Side-chain replacements in an antibody against a Paracoccus haem-NO-binding protein

A phenylalanine stands on a helix of our target, a haem-NO-binding protein from Paracoccus, within reach of both chains of an antibody Fv. What should an antibody place around that ring and on the surface nearby?

The target sequence: MHGLVNRSIEGFLRASYGQETWTAIADAAGVDPEGFLTWSPSPDKVTDSVLFTAARMLGKSAGECLEDMGAWLTRQEEIRRLLRFSGPDYREFLESLRELPGRIGLVIPDLEIPALSVTHEGEGHYCIRPKAHHPRLLQVTAGIIRGMADDYGALALIAAQRDRVTVEIALHDFAHRRRFSLTPDAARA

The starting antibody: VH: QVQLVQSGAEVKKPGSSVKVSCKASGYNLKTLAINWVRQAPGQGLEYLGIIVFALLRTNYNEKFKGRVTITADKSTSTAYMELSSLRSEDTAVYYCARQDGNYKRPGLVFDVWGQGTMVTVSS VL: DVVMTQSPLSLPVTLGQPASISCRSSQSNVDFNGKSYLYWFQQRPGQSPRRLIYQASNRASGVPDRFSGSGSGTDFTLKISRVEAEDVGVYYCMQDLKPPATFGQGTKLEIK

A model of the two together, with the target as the first chain:
């Protein structure tokens, strides 16, 4: 597992649940809470042990944890820099997801993310599919889509499925848009 | 070895509360969680909720939220389930069952059950 | 909450014959590693539930090999290859992927 992914999981858990909770999760998963996932790639089994142990202890599924992490990532400065080319409204942001893996690849060459297809299925309905099977990416993507809905002031139903993310935008939100900000207004947790 | 021992049977009046205990022995408290399940006479299993000992975090079945309170005492390795505003339909056997929080131990999920505690609610 | 639906609810079986119990989940019970969080329990009259199968297909320690579990995603099956008298009881499926854990309604197995 790429070290950035591992640091994101630890960073998310520390920021969202606090240091004491992170330490308890790390202990239960059998990993050192100091310096875990910070420097080098780890085997997928170690990263999964942390993620799924966290999910069990927090009363969530691992998918819910990844989706929450995806939303949390949209508030991080490094991720917001990648999102600055998303467009003036939520619909254009969803369309821009086709290009996001390529932009990530230019900034983080060692992180391999499959390409995404975005299909407009009529009205406010969108479908996002990875070109290769990647269920963890789908959960994180759903979280990013959710986090960015807040930035654009959009109301949407977002569902991560086995092979796709579906988005249903409330129709009246097409007439209202809000300028995307590079600095999140709700930085307080 | 590894055991869950519950408190004894109780008879309660409608509108009162009951608190059932479940003492765990032979467990690692860092990974221990206790689930609560009930079964009315002649009926199926009904999930109530869970407590994770390390964090004292609870998750409840929405059906019982507001009436059920699950707590734990780490020093005695004991979980408690309290059900308030009792009704006759709360007459049931109440079970505790263990869960290990460590993902690498999938065989330690609902593998050990307490003996059950009969709670009878009658006028 | 994830809804678990069992079929049949009542299952009369002749001794020595096979039995099959279905369990359907309203949502997928498969994690990212392909593990199904589907469990089967047996409850004999007057006893606490006993776990038979964990993660859809793994027999618990001490469970006879005439019991087997199969299935994936949303559709799961418990099979008993040759029903014996001690198999009388109620069988429950349970999911534990998406909290809270939820049980099926139960299947009462009887010898006819």
């Amino acid at each position: 597992m790429h070290g950035l992914v591992n640091r994101s999981i630890e960073g998310f858990l520390r920021a969202s649940y606090g240091q004491e909770t992170w330490t308890a999760i790390a202990d239960a998963a059998g990993v050192d809470p100091e310096g875990f996932l910070t420097w080098s790639p780890s085997p997928d089994k170690v990263t999964d042990s942390v993620l799924f142990t966290a999910a069990r202890m927090l009363g969530k599924s691992a998918g819910e944890c990844l989706e929450d992490m995806g939303a949390w990532l949209t508030r991080q400065e490094e991720i917001r820099r990648l999102l600055r080319f998303s467009g003036p409204d939520y619909r254009e942001f969803l369309e821009s997801l086709r290009e996001l893996p390529g932009r990530i690849g230019l900034v983080i060459p060692d992180l391999e993310i499959p390409a995404l297809s975005v299909t407009h299925e009529g009205e406010g309905h969108y479908c996002i599919r990875p070109k290769a099977h990647h269920p963890r990416l789908l959960q994180v993507t759903a979280g990013i889509i959710r986090g960015m809905a807040d930035d654009y002031g959009a109301l949407a139903l977002i569902a991560a499925q086995r092979d796709r993310v579906t988005v249903e935008i409330a129709l009246h939100d097409f007439a209202h848009r809000r300028r995307f900000s590079l600095t999140p207004d709700a930085a307080r947790a | 070895q590894v055991q869950l021992v519950q408190s004894g049977a109780e008879v309660k009046k409608p509108g009162s509360s009951v608190k059932v205990s479940c003492k765990a022995s032979g467990y690692n408290l860092k990974t221990l969680a206790i689930n609560w399940v009930r079964q009315a006479p002649g009926q199926g299993l009904e999930y109530l909720g869970i407590i994770v000992f390390a964090l004292l975090r609870t998750n409840y079945n929405e059906k019982f939220k507001g009436r059920v309170t699950i707590t734990a005492d780490k020093s005695t390795s004991t979980a408690y389930m309290e059900l308030s505003s009792l009704r006759s339909e709360d007459t049931a056997v109440y079970y505790c069952a263990r869960q290990d929080g460590n993902y690498k131990r999938p065989g330690l999920v609902f593998d050990v059950w307490g003996q059950g505690t009969m709670v009878t609610v009658s006028s | 909450d994830v809804v678990m639906t069992q079929s049949p609810l009542s299952l009369p079986v002749t001794l020595g014959q096979p039995a099959s119990i279905s369990c359907r989940s309203s949502q997928s019970n498969v994690d990212f590693n392909g593990k199904s969080y589907l469990y089967w329990f047996q409850q004999r009259p007057g006893q606490s539930p006993r776990r038979l199968i964990y993660q859809a297909s793994n027999r618990a320690s001490g469970v006879p090999d005439r019991f087997s579990g199969s299935g994936s995603g949303t559709d799961f099956t418990l099979k008993i290859s040759r029903v014996e008298a001690e198999d009388v009881g109620v069988y429950y499926c349970m999911q534990d992927l998406k909290p809270p854990a939820t049980f099926g309604q139960g299947t009462k197995l009887e010898i006819k």

Every structure and outcome here is computed, with no measured affinity behind it. Numbering runs sequentially along each chain. Antibody residues are labelled heavy-chain or light-chain; the others, including that phenylalanine, Phe52, belong to the target.

Does light-chain Asp31Trp leave the antibody's affinity intact?

Prediction: No, affinity drops sharply. The aspartate in CDR-L1 rests against target Phe52, whereas the tryptophan cannot be placed reliably. Its double ring may be too large for the space, though no dependable contacts confirm this. The starting design remains the running best.

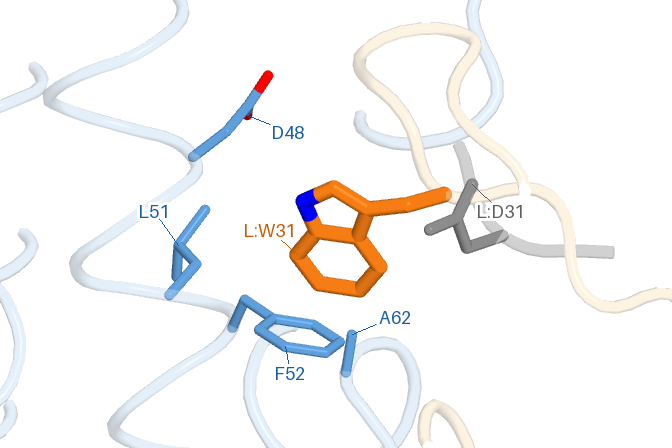
Light-chain Asp31Trp near target Asp48, Leu51, Phe52 and Ala62, with the old side chain gray, the new one orange and target residues blue. Dashes in these pictures mark polar contacts in a single prediction; the description keeps to bonds found in a majority of the models.

Could light-chain Asn33Asp boost affinity for the target?

Prediction: Yes, it likely boosts binding. The CDR-L1 asparagine hydrogen-bonds to target Asp48 and Arg136. Aspartate gives up those bonds and lies against Phe52, which light-chain Phe32 stops touching. The shape hardly changes, so a negative charge near Arg136 may be what helps, although no salt bridge appears. The replacement is carried forward.

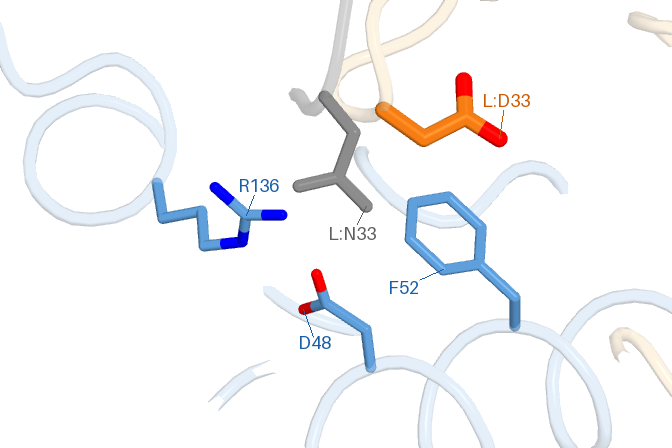
Light-chain Asn33Asp with target Asp48, Phe52 and Arg136.

Is the heavy-chain Gly101Val variant worse at binding than the running best?

Prediction: No, it is better. Glycine in CDR-H3 only grazes target Thr53 and Arg56, while valine settles against Arg56 and Met57. Its branched side chain plausibly covers their nonpolar portions and may also steady the loop. Light-chain Pro99 loses contact with target Gly59, but the variant becomes the running best.

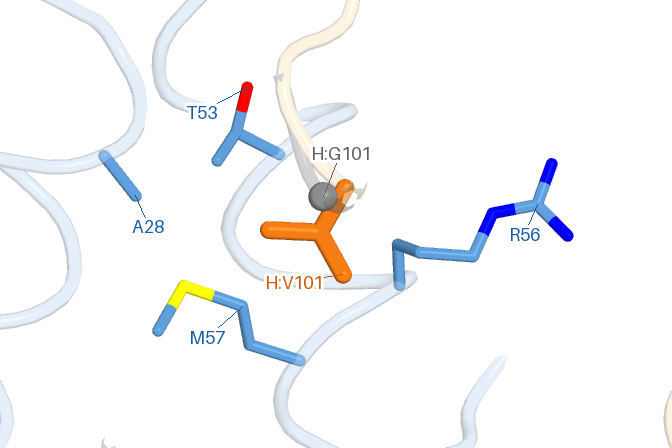
Heavy-chain Gly101Val with target Ala28, Thr53, Arg56 and Met57.

Does affinity survive heavy-chain Arg105Tyr?

Prediction: Yes, it is essentially intact. Neither side chain at this CDR-H3 position keeps a lasting contact with the target, which probably explains why trading a charge for a ring matters so little. The arginine stays.

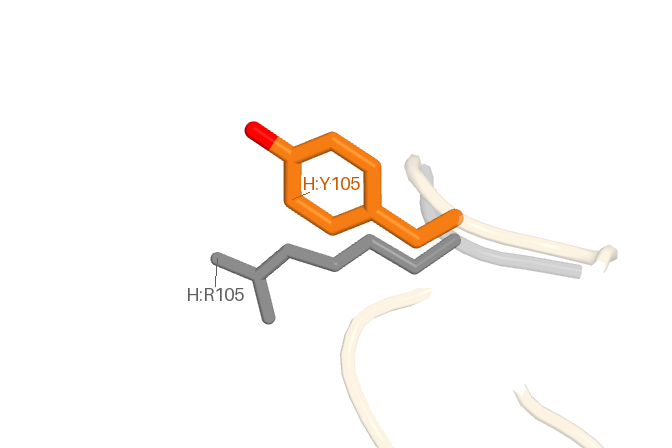
Heavy-chain Arg105Tyr, with no target residue near enough to draw.

Could heavy-chain Leu55Lys strengthen binding?

Prediction: No, it likely weakens binding greatly. The CDR-H2 leucine lies on target Thr21 and Met57. Lysine instead meets Ala24 and Glu20, forming a salt bridge with the latter, and the contacts of light-chain Phe32 shift too. A salt bridge must compete with water, and this one apparently cannot repay the lost hydrophobic packing. The leucine is retained.

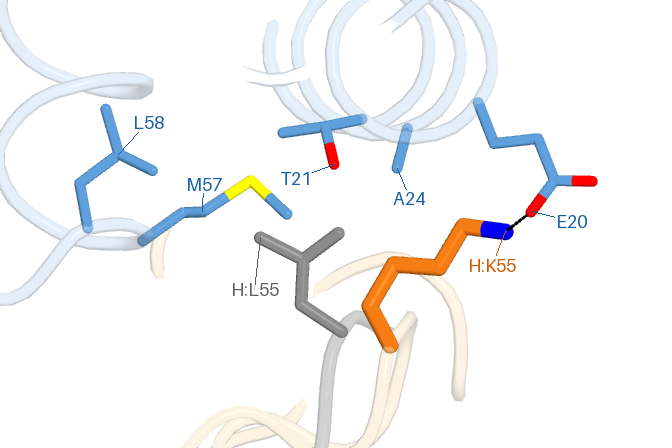
Heavy-chain Leu55Lys with target Glu20, Thr21, Ala24, Met57 and Leu58.

Is the heavy-chain Thr31Val variant a poorer binder than the running best?

Prediction: No, it is about equivalent. Threonine and valine have similar shapes, and either one touches target Ala28 from CDR-H1, suggesting that the hydroxyl is dispensable. A salt bridge appears between heavy-chain Lys30 and target Asp27 without evident benefit. The running best is unchanged.

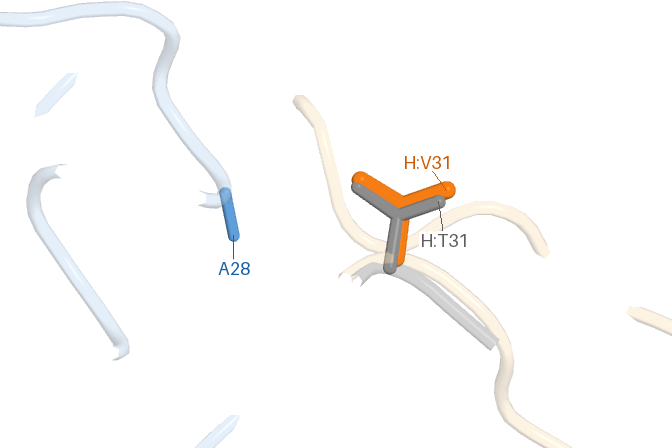
Heavy-chain Thr31Val beside target Ala28.

Does heavy-chain Tyr103Pro leave affinity intact?

Prediction: No, affinity drops. The CDR-H3 tyrosine spreads across target Asp48, Ser49 and Phe52, and its backbone hydrogen-bonds to Thr53. Proline touches Phe52 and Thr53 but loses that bond. Its missing amide hydrogen, rigid ring and shorter reach could all contribute. The tyrosine stays.

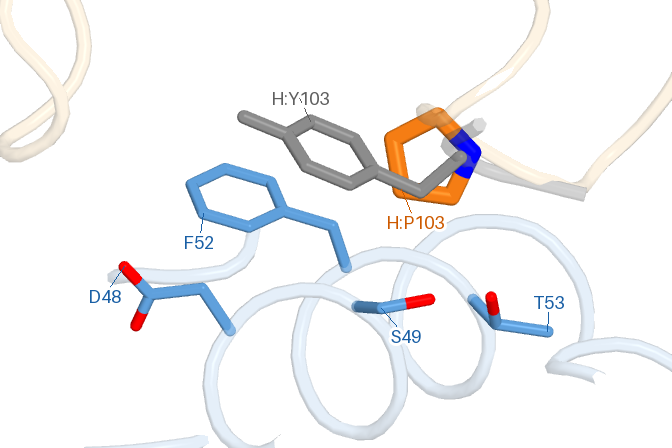
Heavy-chain Tyr103Pro with target Asp48, Ser49, Phe52 and Thr53.

Could heavy-chain Tyr103Met boost binding?

Prediction: No, binding likely stays level. Methionine leaves target Asp48 and Ser49, rests on Phe52 and Arg56, and preserves the backbone bond to Thr53. Contacts also appear elsewhere, including a bond from the heavy-chain Val101 backbone to Thr53. Taken with proline, this suggests that the backbone matters more than an aromatic ring. The replacement is not kept.

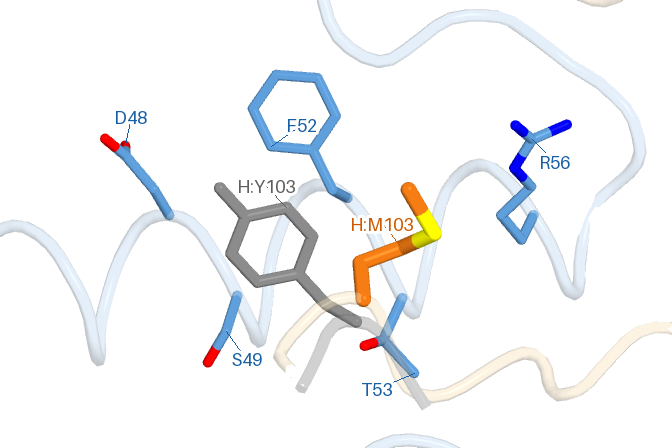
Heavy-chain Tyr103Met with target Asp48, Ser49, Phe52, Thr53 and Arg56.

Is the heavy-chain Arg57Thr variant worse at binding than the running best?

Prediction: No, it is roughly equivalent. The CDR-H2 arginine leans on target Leu58 and hydrogen-bonds to its backbone. Threonine bonds to the backbone of neighbouring Met57, so one polar contact may stand in for the other. The arginine remains.

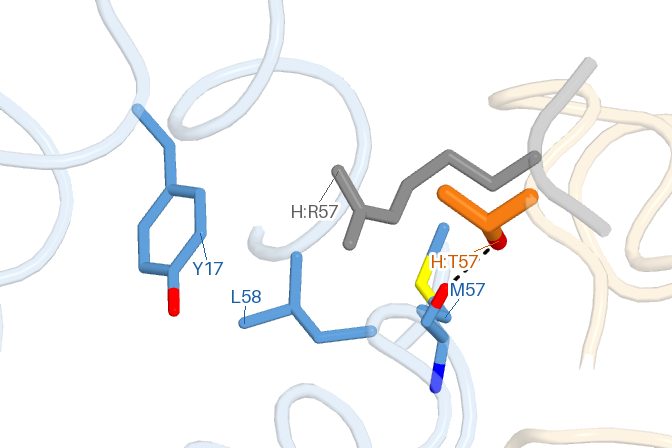
Heavy-chain Arg57Thr with target Tyr17, Met57 and Leu58.

Does light-chain Phe32Val leave affinity where it is?

Prediction: No, affinity actually increases. The CDR-L1 phenylalanine contacts target Ala62, Gly63, Leu66, Pro135, Arg136 and Gln139. Valine releases Gly63 and Gln139, keeps the rest and adds Phe52. Next door, light-chain Asp31 now touches Ala62 and hydrogen-bonds to the backbone of Ala62 and Gly63. The smaller hydrophobic side chain seems to let the loop sit more snugly, and it is carried forward.

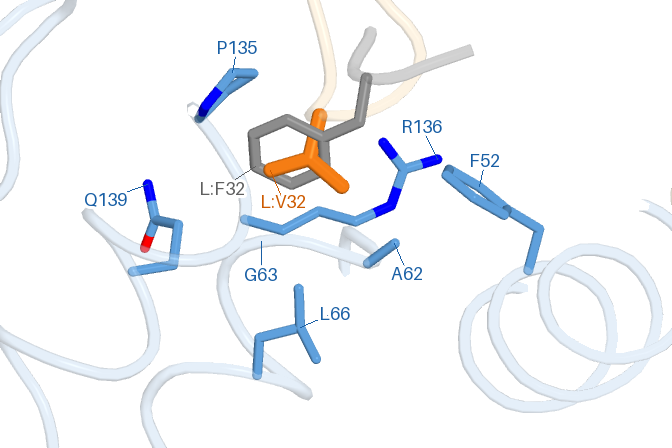
Light-chain Phe32Val with target Phe52, Ala62, Gly63, Leu66, Pro135, Arg136 and Gln139.

Could heavy-chain Lys30Tyr raise affinity?

Prediction: No, it likely stays level. The CDR-H1 lysine merely brushes target Asp27, Ala28 and Met57, and tyrosine only skims Ala28. Elsewhere, heavy-chain Leu55 gains target Ala24 while light-chain Val32 loses Leu66. The position looks too peripheral to matter much, and the lysine stays.

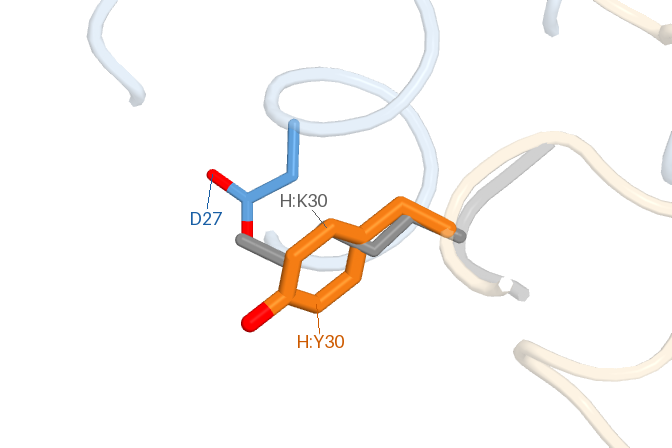
Heavy-chain Lys30Tyr near target Asp27.

Is the light-chain Asp33Met variant a weaker binder than the running best?

Prediction: Yes, it is far weaker. Aspartate touches just target Phe52, while methionine also reaches Asp48 and Arg136. However, light-chain Asp31 loses its hold on Ala62 and Gly63, hydrogen bonds included. A longer, uncharged side chain may unsettle the loop. The aspartate is retained.

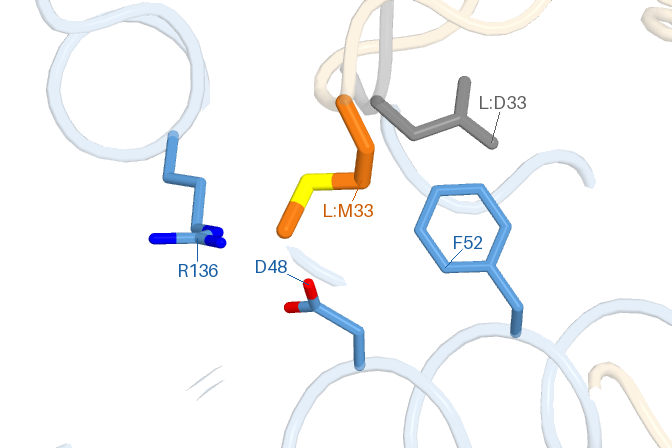
Light-chain Asp33Met with target Asp48, Phe52 and Arg136.

Does light-chain Asp33Tyr preserve affinity?

Prediction: No, affinity falls steeply. Tyrosine keeps the contact with target Phe52, adds Asp48 and Pro135, and hydrogen-bonds to Asp48 and Arg136. Meanwhile, heavy-chain Gln99 and heavy-chain Val101 lose target Arg56, and heavy-chain Tyr103 loses Asp48. As with methionine, added bulk and lost charge may outweigh the new contacts. The running best stands.

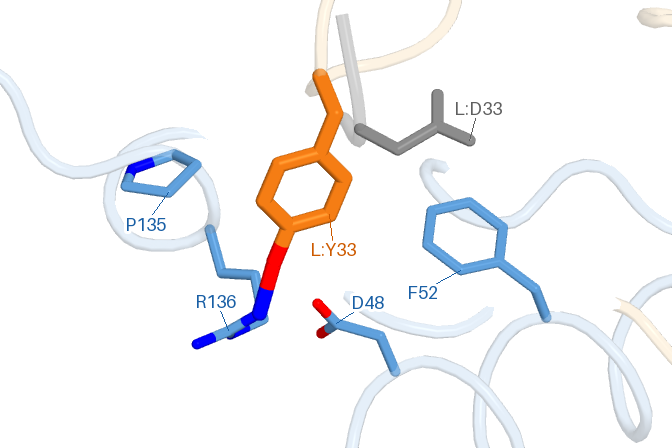
Light-chain Asp33Tyr with target Asp48, Phe52, Pro135 and Arg136.

Could heavy-chain Asp100Asn tighten binding?

Prediction: No, binding likely stays about the same. This CDR-H3 aspartate has no persistent partner on the target in the running best, and asparagine scarcely reaches Arg56, so the charge appears to contribute little. The replacement is set aside.

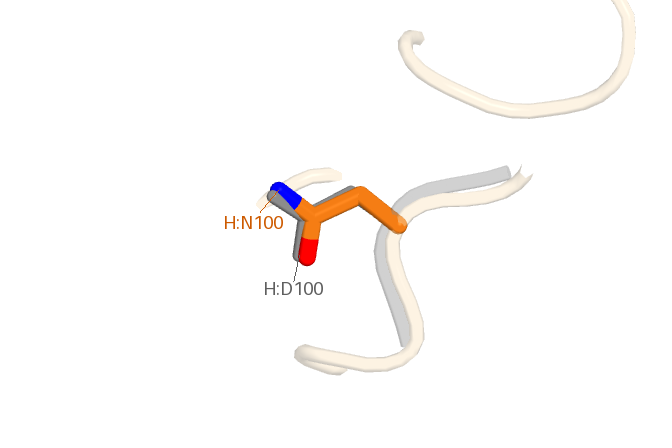
Heavy-chain Asp100Asn, with no target residue close enough to show.

The best design overall combines heavy-chain Gly101Val + light-chain Phe32Val + light-chain Asn33Asp. It is predicted to bind far better than the start, and its interface is modelled with confidence.

Its sequence: VH: QVQLVQSGAEVKKPGSSVKVSCKASGYNLKTLAINWVRQAPGQGLEYLGIIVFALLRTNYNEKFKGRVTITADKSTSTAYMELSSLRSEDTAVYYCARQDVNYKRPGLVFDVWGQGTMVTVSS VL: DVVMTQSPLSLPVTLGQPASISCRSSQSNVDVDGKSYLYWFQQRPGQSPRRLIYQASNRASGVPDRFSGSGSGTDFTLKISRVEAEDVGVYYCMQDLKPPATFGQGTKLEIK

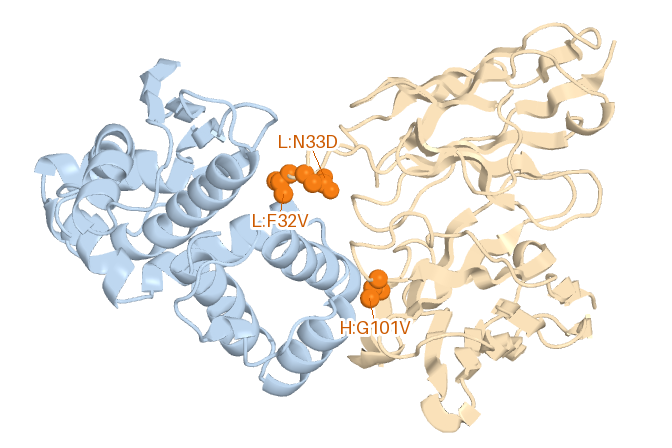
The whole final complex, with the target pale blue, the antibody pale orange and the side chains that differ from the start as orange spheres.

What, then, does this target want? Around Phe52, the predictions favor a compact CDR-L1. Light-chain Asp31 bonds to the backbone of target Ala62 and Gly63, light-chain Val32 offers a small hydrophobic group to Phe52, Leu66 and Pro135, and light-chain Asp33 supplies a short, acidic side chain.

Around target Met57, they favor nonpolar side chains, as in heavy-chain Leu55 and heavy-chain Val101. Heavy-chain position 103 accepts tyrosine or methionine, both of which cover Phe52 and keep the backbone bond to Thr53. Heavy-chain positions 30, 31, 57, 100 and 105 tolerate the one replacement tried at each.

The predictions argue against bulky residues at light-chain 31 and 33, lysine at heavy-chain 55 and proline at heavy-chain 103. Extra contacts at one position do not ensure better predicted binding, so check what the rest of the interface gives up in exchange.